# Tuning a nanobody against an Alba-like protein

The target is a DNA/RNA-binding protein Alba-like domain-containing protein from Nitrososphaerota.

Target sequence: MSYAMSALIQLTHSGEIIIKARGLSISRAVDVAEIVTKRLGNGAYDIKDIKIDTEKLGTGDEIRSVSTIDIVVAKK

Starting nanobody, numbered sequentially: QVQLQESGGGLVQPGGSLRLSCAASGTDKLSENAGWYRQAPGKERELVASIFPGGITIYAESVEGRFTISRDNVKNTLYLQMNSLKPEDTAMYYCRDLIRGSWGQGTQVTVSS

This is the structural model for those sequences.
Amino acid sequence: MSYAMSALIQLTHSGEIIIKARGLSISRAVDVAEIVTKRLGNGAYDIKDIKIDTEKLGTGDEIRSVSTIDIVVAKK
Amino acid sequence: QVQLQESGGGLVQPGGSLRLSCAASGTDKLSENAGWYRQAPGKERELVASIFPGGITIYAESVEGRFTISRDNVKNTLYLQMNSLKPEDTAMYYCRDLIRGSWGQGTQVTVSS
């Protein structure tokens, strides 16, 4: 709830925000976007775009891949 | 009691870079939920970027791709790396503890040729 409230306050000032997360935090980022658009925003905001990708972390023998998400939330 | 201190502001040319820092002192540490806001003359204070546990970040569309928020939990320091600065980025930049609601005093960033 506190993440979603913070996002909503920012959204009311900016009109558009991008929520970014990696790996295990992706599920929470999706929750925040859904709460803002479906519960708290009085129907004023939509998810406009979702981009998923892979990011490589580390170097040499310890390169790891991690999933990423960017969620664009904006005024309708 | 949390005292927040921003640093790293200044005058820079368009296309330049600055790195802002925010440190906390006292018996409390900067909360894991923290962010940077800015206020240009004649405008409302607006989100620039915020960071939450697990590395979740939120950016205003106007700075996405150019600014990067990060946090060093060992040093309890919040950073904002600002690249490709534009005149419209000129503002007073504030650090905020999002749990306690505390604000820093602000650091001026001026982007001008």
């Amino acid at each position: 709830m506190s993440y979603a409230m913070s996002a909503l306050i920012q959204l009311t000032h900016s009109g558009e925000i991008i929520i970014k997360a990696r790996g295990l935090s992706i599920s929470r980022a999706v929750d925040v976007a859904e709460i803002v658009t479906k519960r708290l925003g009085n129907g004023a905001y939509d998810i406009k775009d979702i981009k998923i990708d892979t990011e490589k972390l580390g170097t040499g023998d310890e390169i790891r891949s991690v999933s990423t998400i960017d969620i664009v939330v904006a005024k309708k | 009691q949390v005292q927040l201190q921003e640093s790293g502001g200044g005058l820079v040319q368009p296309g330049g870079s600055l790195r802002l820092s925010c440190a906390a002192s006292g018996t409390d540490k900067l909360s894991e939920n923290a962010g940077w806001y800015r206020q240009a003359p004649g405008k409302e204070r607006e989100l620039v970027a915020s960071i939450f546990p697990g590395g979740i970040t939120i950016y205003a569309e106007s700075v996405e791709g150019r600014f990067t928020i990060s946090r060093d939990n060992v040093k309890n320091t919040l950073y904002l790396q600002m690249n490709s600065l534009k005149p419209e980025d000129t503002a007073m930049y504030y650090c905020r503890d999002l749990i306690r609601g505390s604000w820093g005093q602000g650091t001026q960033v001026t982007v001008s040729s």

Every structure and change in binding described here is a computed prediction, not a measurement.

## Trial 1

The binder's Leu98, in CDR3, has no steady contact with the target. Is Leu98→Ile worth making?

Result: Not for binding; no change is expected. Isoleucine makes no steady contact either, so the interface probably cannot tell these isomers apart.

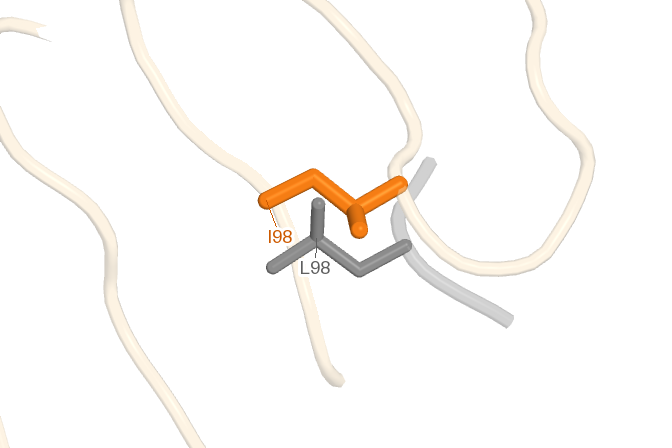
Leu98→Ile, with no target residue close enough to draw; close-ups show old side chains gray, new ones orange and target residues blue. Each close-up shows one of several predicted models, with close polar atoms joined by dashes; the text follows the consensus of the predictions, so the two can differ.

## Trial 2

In the binder's CDR2, Gly54's backbone hydrogen-bonds to target Ser25, and Gly55 grazes target Lys20. Tyr59 pairs backbones with target Ile18 and rests against Lys20. Are Gly54→Ser, Gly55→Glu and Tyr59→Asp bad news?

Result: Yes, predicted binding falls sharply. No reliable bound structure emerges. Losing two flexible glycines or the aromatic ring could be responsible.

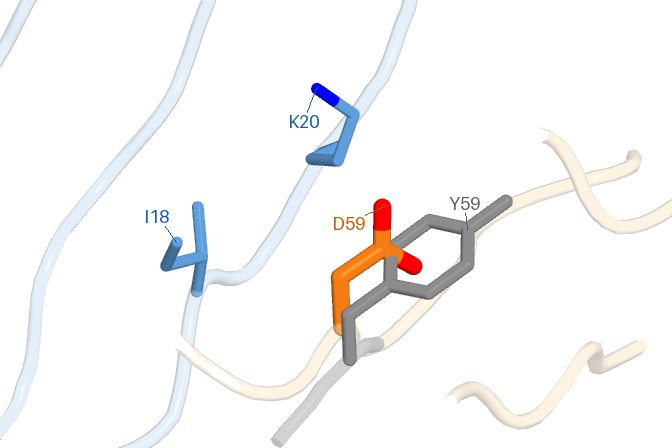
Tyr59→Asp with target Ile18 and Lys20.

## Trial 3

The binder's Asn33, in CDR1, brushes target Ser2. In CDR2, Ile56 contacts target Tyr3, Ser25 and Arg28, and Ile58 contacts target Ala7, Ile17 and Ile19. How would Asn33→Val, Ile56→His and Ile58→Trp fare?

Result: Likely far worse than the working design. The binder cannot be placed with confidence. Rings may be too bulky where the isoleucines sat.

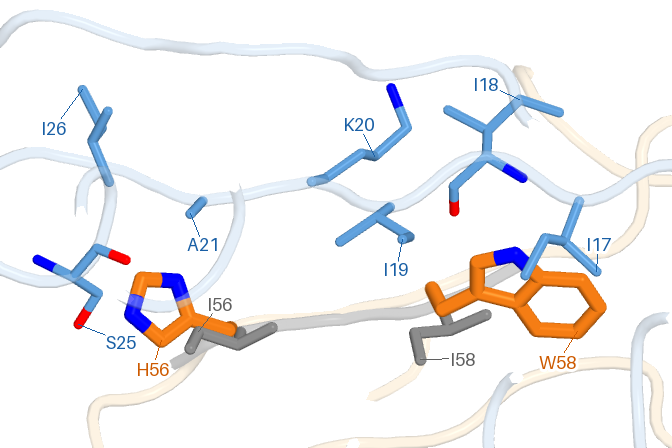
Ile58→Trp and Ile56→His, laid onto the earlier design's pose, near target Ile17, Ile19 and Ser25.

## Trial 4

The binder's Phe52 and Pro53, in CDR2, lean on target Tyr3, with Phe52 also reaching Ser6. Ile58 lies on the target's hydrophobic patch of Ala7, Ile17 and Ile19. Do Phe52→Leu, Pro53→Ile and Ile58→Pro weaken binding?

Result: Yes, predicted binding is much weaker. The bound arrangement is uncertain. Proline lacks an amide hydrogen and may distort the segment that pairs with the target's strand.

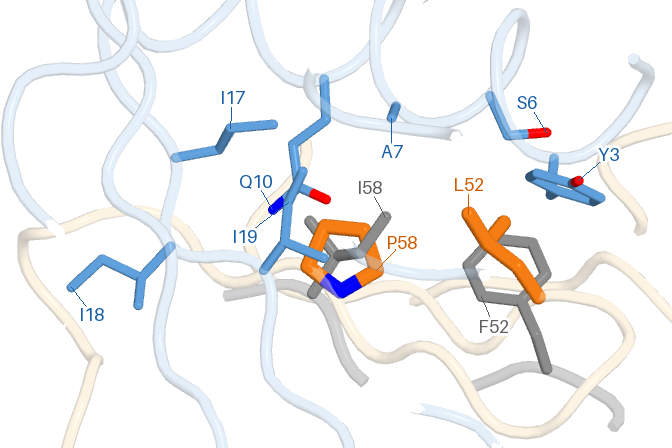
Ile58→Pro and Phe52→Leu near target Tyr3, Ala7, Ile17 and Ile19.

## Trial 5

The binder's Ile56 touches target Tyr3, Ser25 and Arg28, while Ala34 (CDR1) and Arg100 (CDR3) make no steady contact. Would skipping Ala34→Leu, Ile56→Val and Arg100→Thr mean missing a better binder?

Result: Yes, binding is predicted to improve, and all three enter the working design. Val56 keeps Tyr3 and Arg28, and the binder's Ser50 gains a hydrogen bond to target Gln10. Leu34 and Thr100 stay off the interface. The loop may settle better, though no single mutation can be credited.

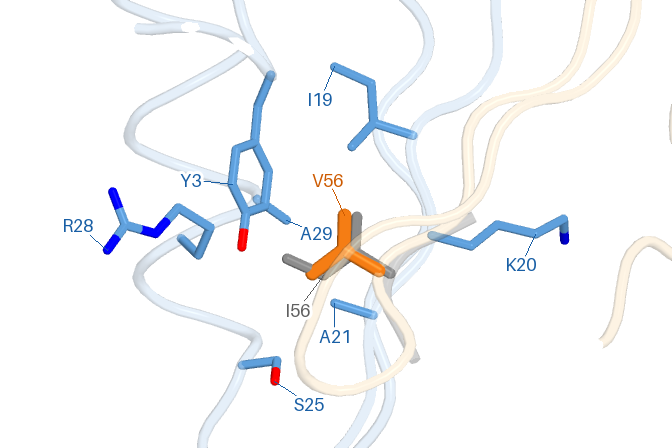
Ile56→Val with target Tyr3, Ser25, Arg28 and Ala29.

## Trial 6

The binder's Ile58 now contacts target Ala7, Gln10, Ile17 and Ile19, and its backbone hydrogen-bonds to Gln10. Would Ile58→Leu make the binder better?

Result: Probably not; it looks far worse. Leucine retains only Ala7 and Ile17, and other binder residues lose their hold on target Tyr3, Gln10 and His13. The two side chains are equal in size, so shape seems decisive: isoleucine branches next to the backbone, leucine one carbon farther out.

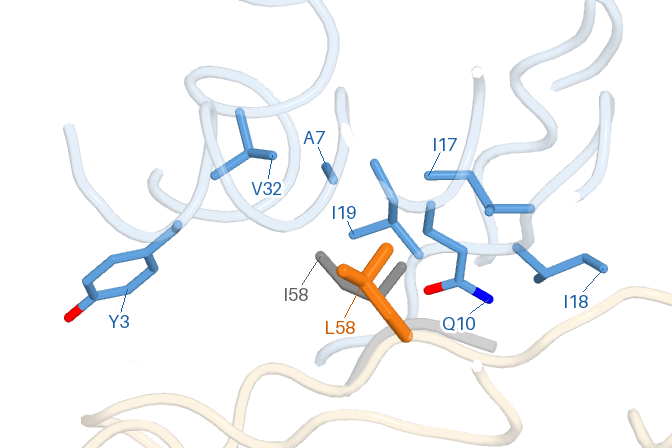
Ile58→Leu with target Ala7, Gln10, Ile17 and Ile19.

## Trial 7

The binder's Gly54 bonds to target Ser25, Ile58 covers the hydrophobic patch, and Tyr59 lies along target Ile18 and Lys20. Are Gly54→Ser, Ile58→Thr and Tyr59→Leu worth making?

Result: Probably not; predicted binding drops steeply. Ser54 and Leu59 preserve the old contacts, with Ser54 also reaching target Arg28. Thr58 hydrogen-bonds to target Gln10 but abandons the patch, suggesting that branching is not enough without hydrophobic bulk.

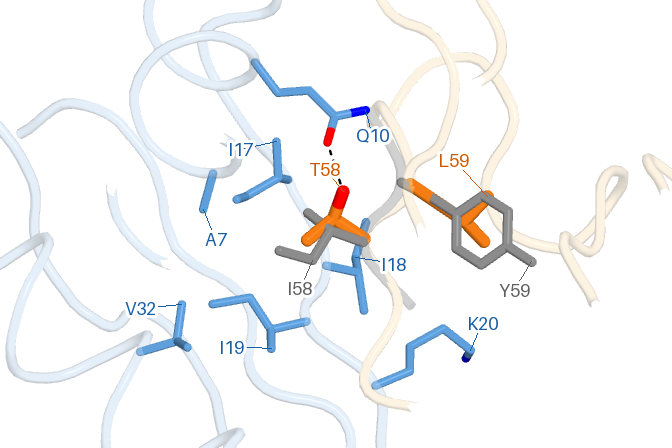
Ile58→Thr and Tyr59→Leu near target Gln10, Ile17, Ile19 and Lys20.

## Trial 8

The binder's Phe52 sits against Tyr3 and Ser6 on a target helix. Is Phe52→Gly bad news?

Result: No, the prediction is good news, and Gly52 joins the working design. Its backbone hydrogen-bonds to Tyr3, and the binder's Ser50 gains packing and hydrogen bonds there, although contacts with target Ser2, Gln10 and His13 are lost elsewhere. Removing the ring probably lets Tyr3 nestle against the loop.

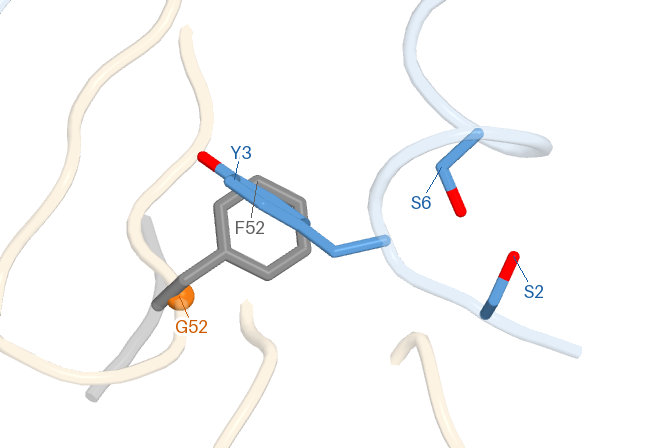
Phe52→Gly with target Ser2, Tyr3 and Ser6.

## Trial 9

The binder's Thr57, in CDR2, pairs backbones with target Lys20. How would Thr57→Glu fare?

Result: Likely on par with the working design, so it is not adopted. The pairing survives and Glu57 forms a salt bridge with target Arg22, while the binder's Glu64 stops packing against Lys20. Surface salt bridges often repay little more than the cost of shedding water.

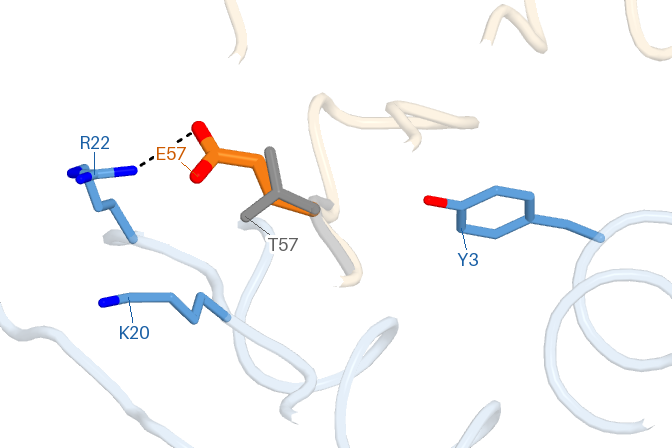
Thr57→Glu with target Tyr3, Lys20 and Arg22.

## Trial 10

The binder's Asn33 now rests on target Tyr3, while Asp28 (CDR1) and Ile99 (CDR3) lack steady contacts. Do Asp28→Tyr, Asn33→Leu and Ile99→Thr weaken binding?

Result: No, predicted binding is stronger, and the working design takes all three. Only Leu33 touches the target steadily, still at Tyr3. Binder framework residues Glu46, Leu47 and Val48 gain contacts with target His13 and Gln10, while Ser50 stops packing on Tyr3. The gain may be indirect and belongs to the set.

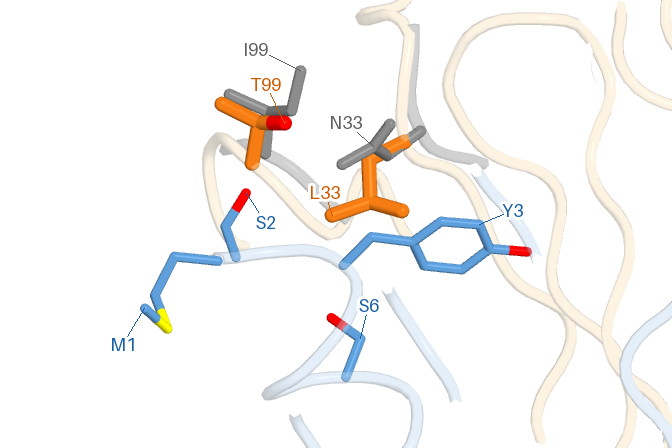
Asn33→Leu and Ile99→Thr near target Met1, Ser2, Tyr3 and Ser6.

## Trial 11

The binder's Ser50 and Gly52 hydrogen-bond to target Tyr3, Ser50 also bonds to target Gln10, and Pro53 leans on Tyr3. Would passing over Ser50→Thr, Gly52→Ser and Pro53→Lys forfeit a better binder?

Result: No, binding is expected to decline. Thr50 holds Tyr3 but loses Gln10, Ser52 trades its hydrogen bond for packing, and Lys53 makes no steady contact. Even small additions may crowd Tyr3.

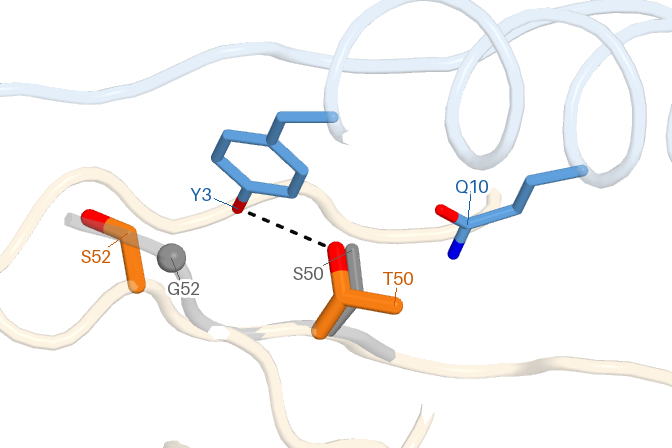
Ser50→Thr and Gly52→Ser with target Tyr3 and Gln10.

## Trial 12

The binder's Leu33 touches target Tyr3. Would Leu33→Lys improve the binder?

Result: Probably not; it looks unchanged, so leucine stays. Lys33 keeps Tyr3 and adds packing and a hydrogen bond with target Ser2. Its long carbon chain can apparently stand in for leucine.

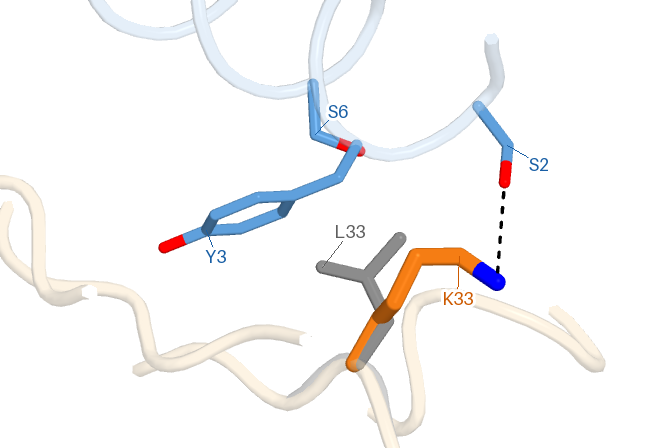
Leu33→Lys with target Ser2, Tyr3 and Ser6.

## Trial 13

The binder's Gly52 bonds to target Tyr3. Thr57 and Tyr59 pair backbones with target Lys20 and Ile18, and Tyr59 also packs on Lys20. Are Gly52→Asp, Thr57→Asn and Tyr59→Asn worthwhile?

Result: Probably not; a large loss of binding is predicted. The pairing persists and Asp52 forms a salt bridge with target Arg28. However, position 52 loses its hydrogen bond, Pro53 leaves Tyr3 and Asn59 no longer packs on Lys20, which together probably outweigh the new charge pair.

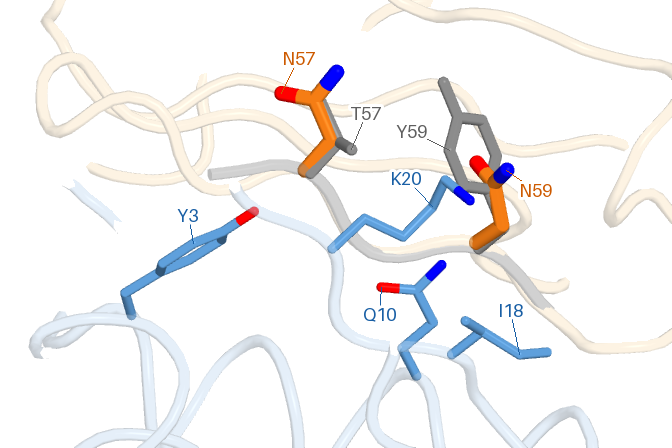
Tyr59→Asn and Thr57→Asn near target Ile18 and Lys20.

## Trial 14

The binder's Gly55 only skims target Lys20. Is Gly55→Val bad news?

Result: It is predicted to be neither good nor bad, and glycine stays. Valine also just skims Lys20, so its side chain probably adds little to the interface.

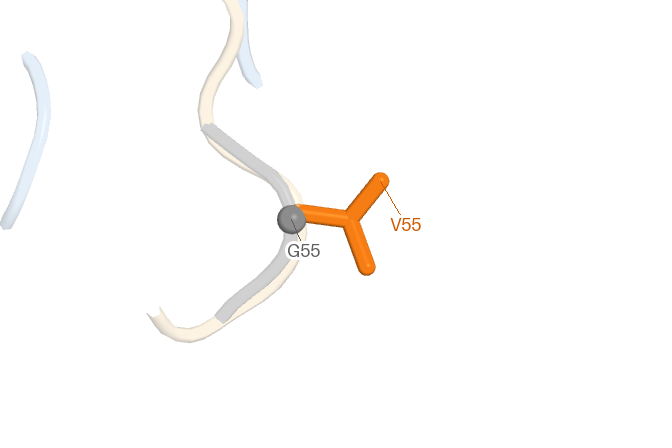
Gly55→Val, with no target residue near enough to draw.

## Trial 15

The binder's Val56 contacts target Tyr3, Arg28 and Ala29. Ile58 touches Tyr3, Gln10 and the hydrophobic patch, and Leu98 grazes target Ser6. How would Val56→Ile, Ile58→Val and Leu98→Phe fare?

Result: Likely worse than the working design. Ile56 adds target Ser25 and Phe98 packs on target Met1 and Ser6, but Val58 loses Ala7 and Gly52 loses its bond to Tyr3. Extra contacts at the rim seemingly cannot offset a looser center.

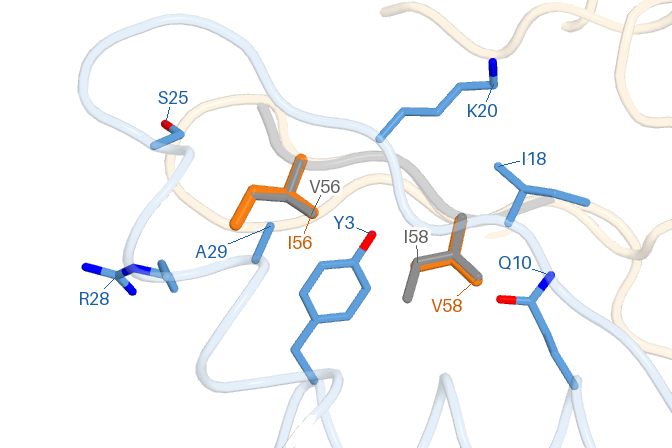
Ile58→Val and Val56→Ile near target Tyr3, Gln10, Ser25 and Arg28.

## Trial 16

The binder's Ser50 bonds to target Tyr3 and Gln10, Gly54 bonds to target Ser25, and Leu98 brushes target Ser6. Do Ser50→Lys, Gly54→Tyr and Leu98→Ile weaken binding?

Result: Yes, greatly, according to the prediction. No dependable complex emerges. Leu98→Ile was neutral alone in the starting design, so suspicion falls on the other two, particularly a long, charged lysine in serine's small space.

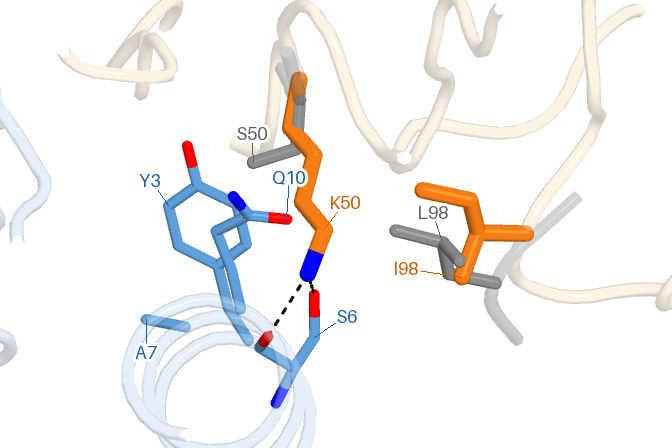
Ser50→Lys and Leu98→Ile near target Tyr3, Ser6, Ala7 and Gln10.

## Trial 17

The binder's Leu33 touches target Tyr3, Tyr59 lies along target Ile18 and Lys20, and Leu98 barely reaches target Ser6. Would omitting Leu33→Phe, Tyr59→Glu and Leu98→Ile mean missing a better binder?

Result: No, predicted binding is far poorer. All three positions keep their contacts, but binder residues 46 to 48 lose links to target His13 and Gln10. The contacts do not reveal which mutation causes this.

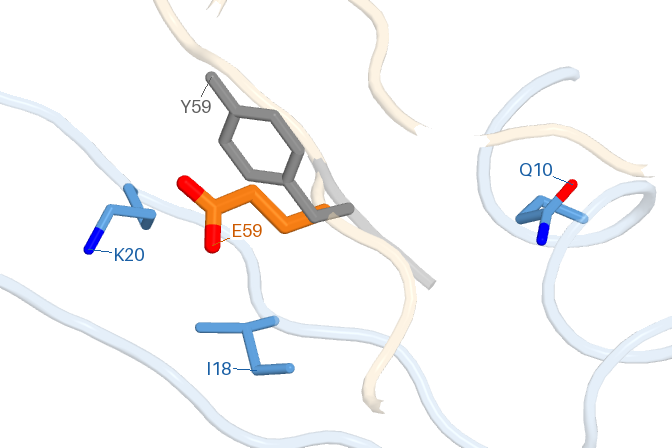
Tyr59→Glu with target Gln10, Ile18 and Lys20.

## Trial 18

The binder's Gly54 hydrogen-bonds through its backbone to target Ser25. Would Gly54→Gln make the binder better?

Result: Probably not; it looks about the same and is not kept. Gln54 instead packs on Ser25 and hydrogen-bonds to target Arg28, apparently an even trade. Glycine is therefore not essential here.

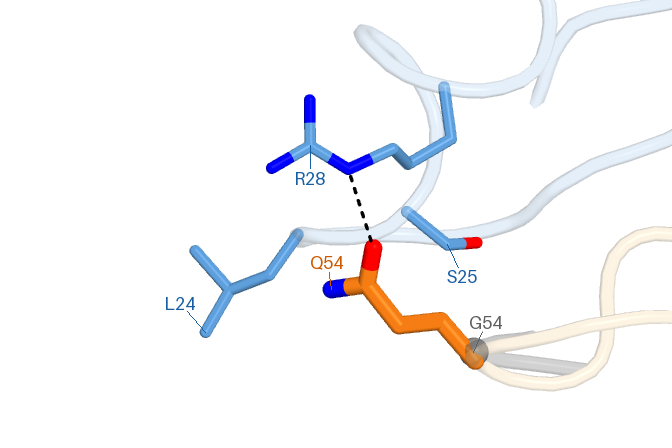
Gly54→Gln with target Leu24, Ser25 and Arg28.

## Trial 19

The binder's Ile51, in CDR2, grazes target Tyr3. Gly52 and Val56 bond to Tyr3 through their backbones, and Val56 packs on it and on target Arg28 and Ala29. Are Ile51→Val, Gly52→Arg and Val56→Met worth making?

Result: Probably not; binding is predicted to fall a long way. Arg52 contacts target Tyr3 and Ser6, and Met56 extends to target Ile19, Ala21 and Val32. Yet binder positions 50, 51, 56 and 58 all lose Tyr3, suggesting that the longer side chains displace it.

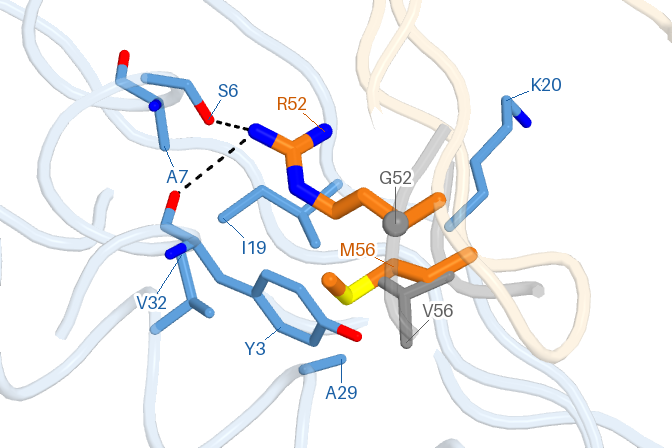
Val56→Met and Gly52→Arg near target Tyr3, Ser6, Ile19 and Val32.

## What the predictions favor

The best design comes from trial 10 and is predicted to bind far better than the start. It carries Asp28→Tyr, Asn33→Leu, Ala34→Leu, Phe52→Gly, Ile56→Val, Ile99→Thr and Arg100→Thr.

Final sequence: QVQLQESGGGLVQPGGSLRLSCAASGTYKLSELLGWYRQAPGKERELVASIGPGGVTIYAESVEGRFTISRDNVKNTLYLQMNSLKPEDTAMYYCRDLTTGSWGQGTQVTVSS

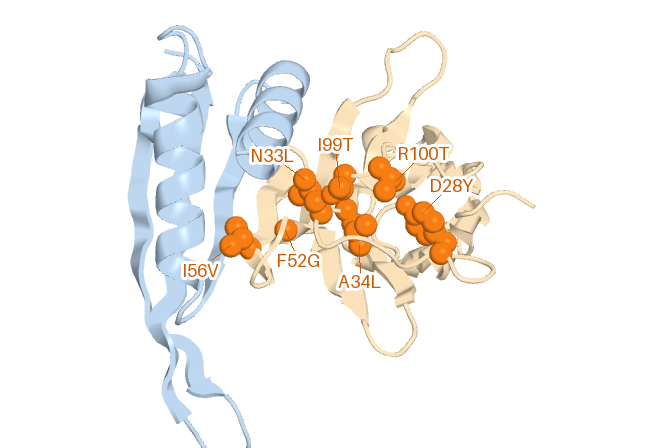
The final complex, with the target pale blue, the binder pale orange and side chains that differ from the start as orange spheres.

CDR2 and the neighboring framework carry the modelled interface. Binder residues 57, 59 and 61 pair backbones with the target's strand at Lys20, Ile18 and Glu16. The binder's Glu64 forms a salt bridge with Lys20, and residues 46 to 48 hold target Gln10 and His13.

The predictions favor isoleucine at binder position 58, against target Ala7, Ile17 and Ile19, where even leucine costs heavily. Around target Tyr3 they favor room and backbone hydrogen bonds, with the binder offering glycine at 52, a small polar serine at 50, proline at 53 and a compact valine at 56. Tyrosine looks safest at 59, since every design replacing it fares far worse, although none changes it alone.

Binder positions 33, 54, 55, 57 and 98 each tolerate a substitution, but added hydrogen bonds and salt bridges at the rim bring no predicted gain. Above all, the predictions argue against crowding target Tyr3 or reshaping the binder's side chain at 58.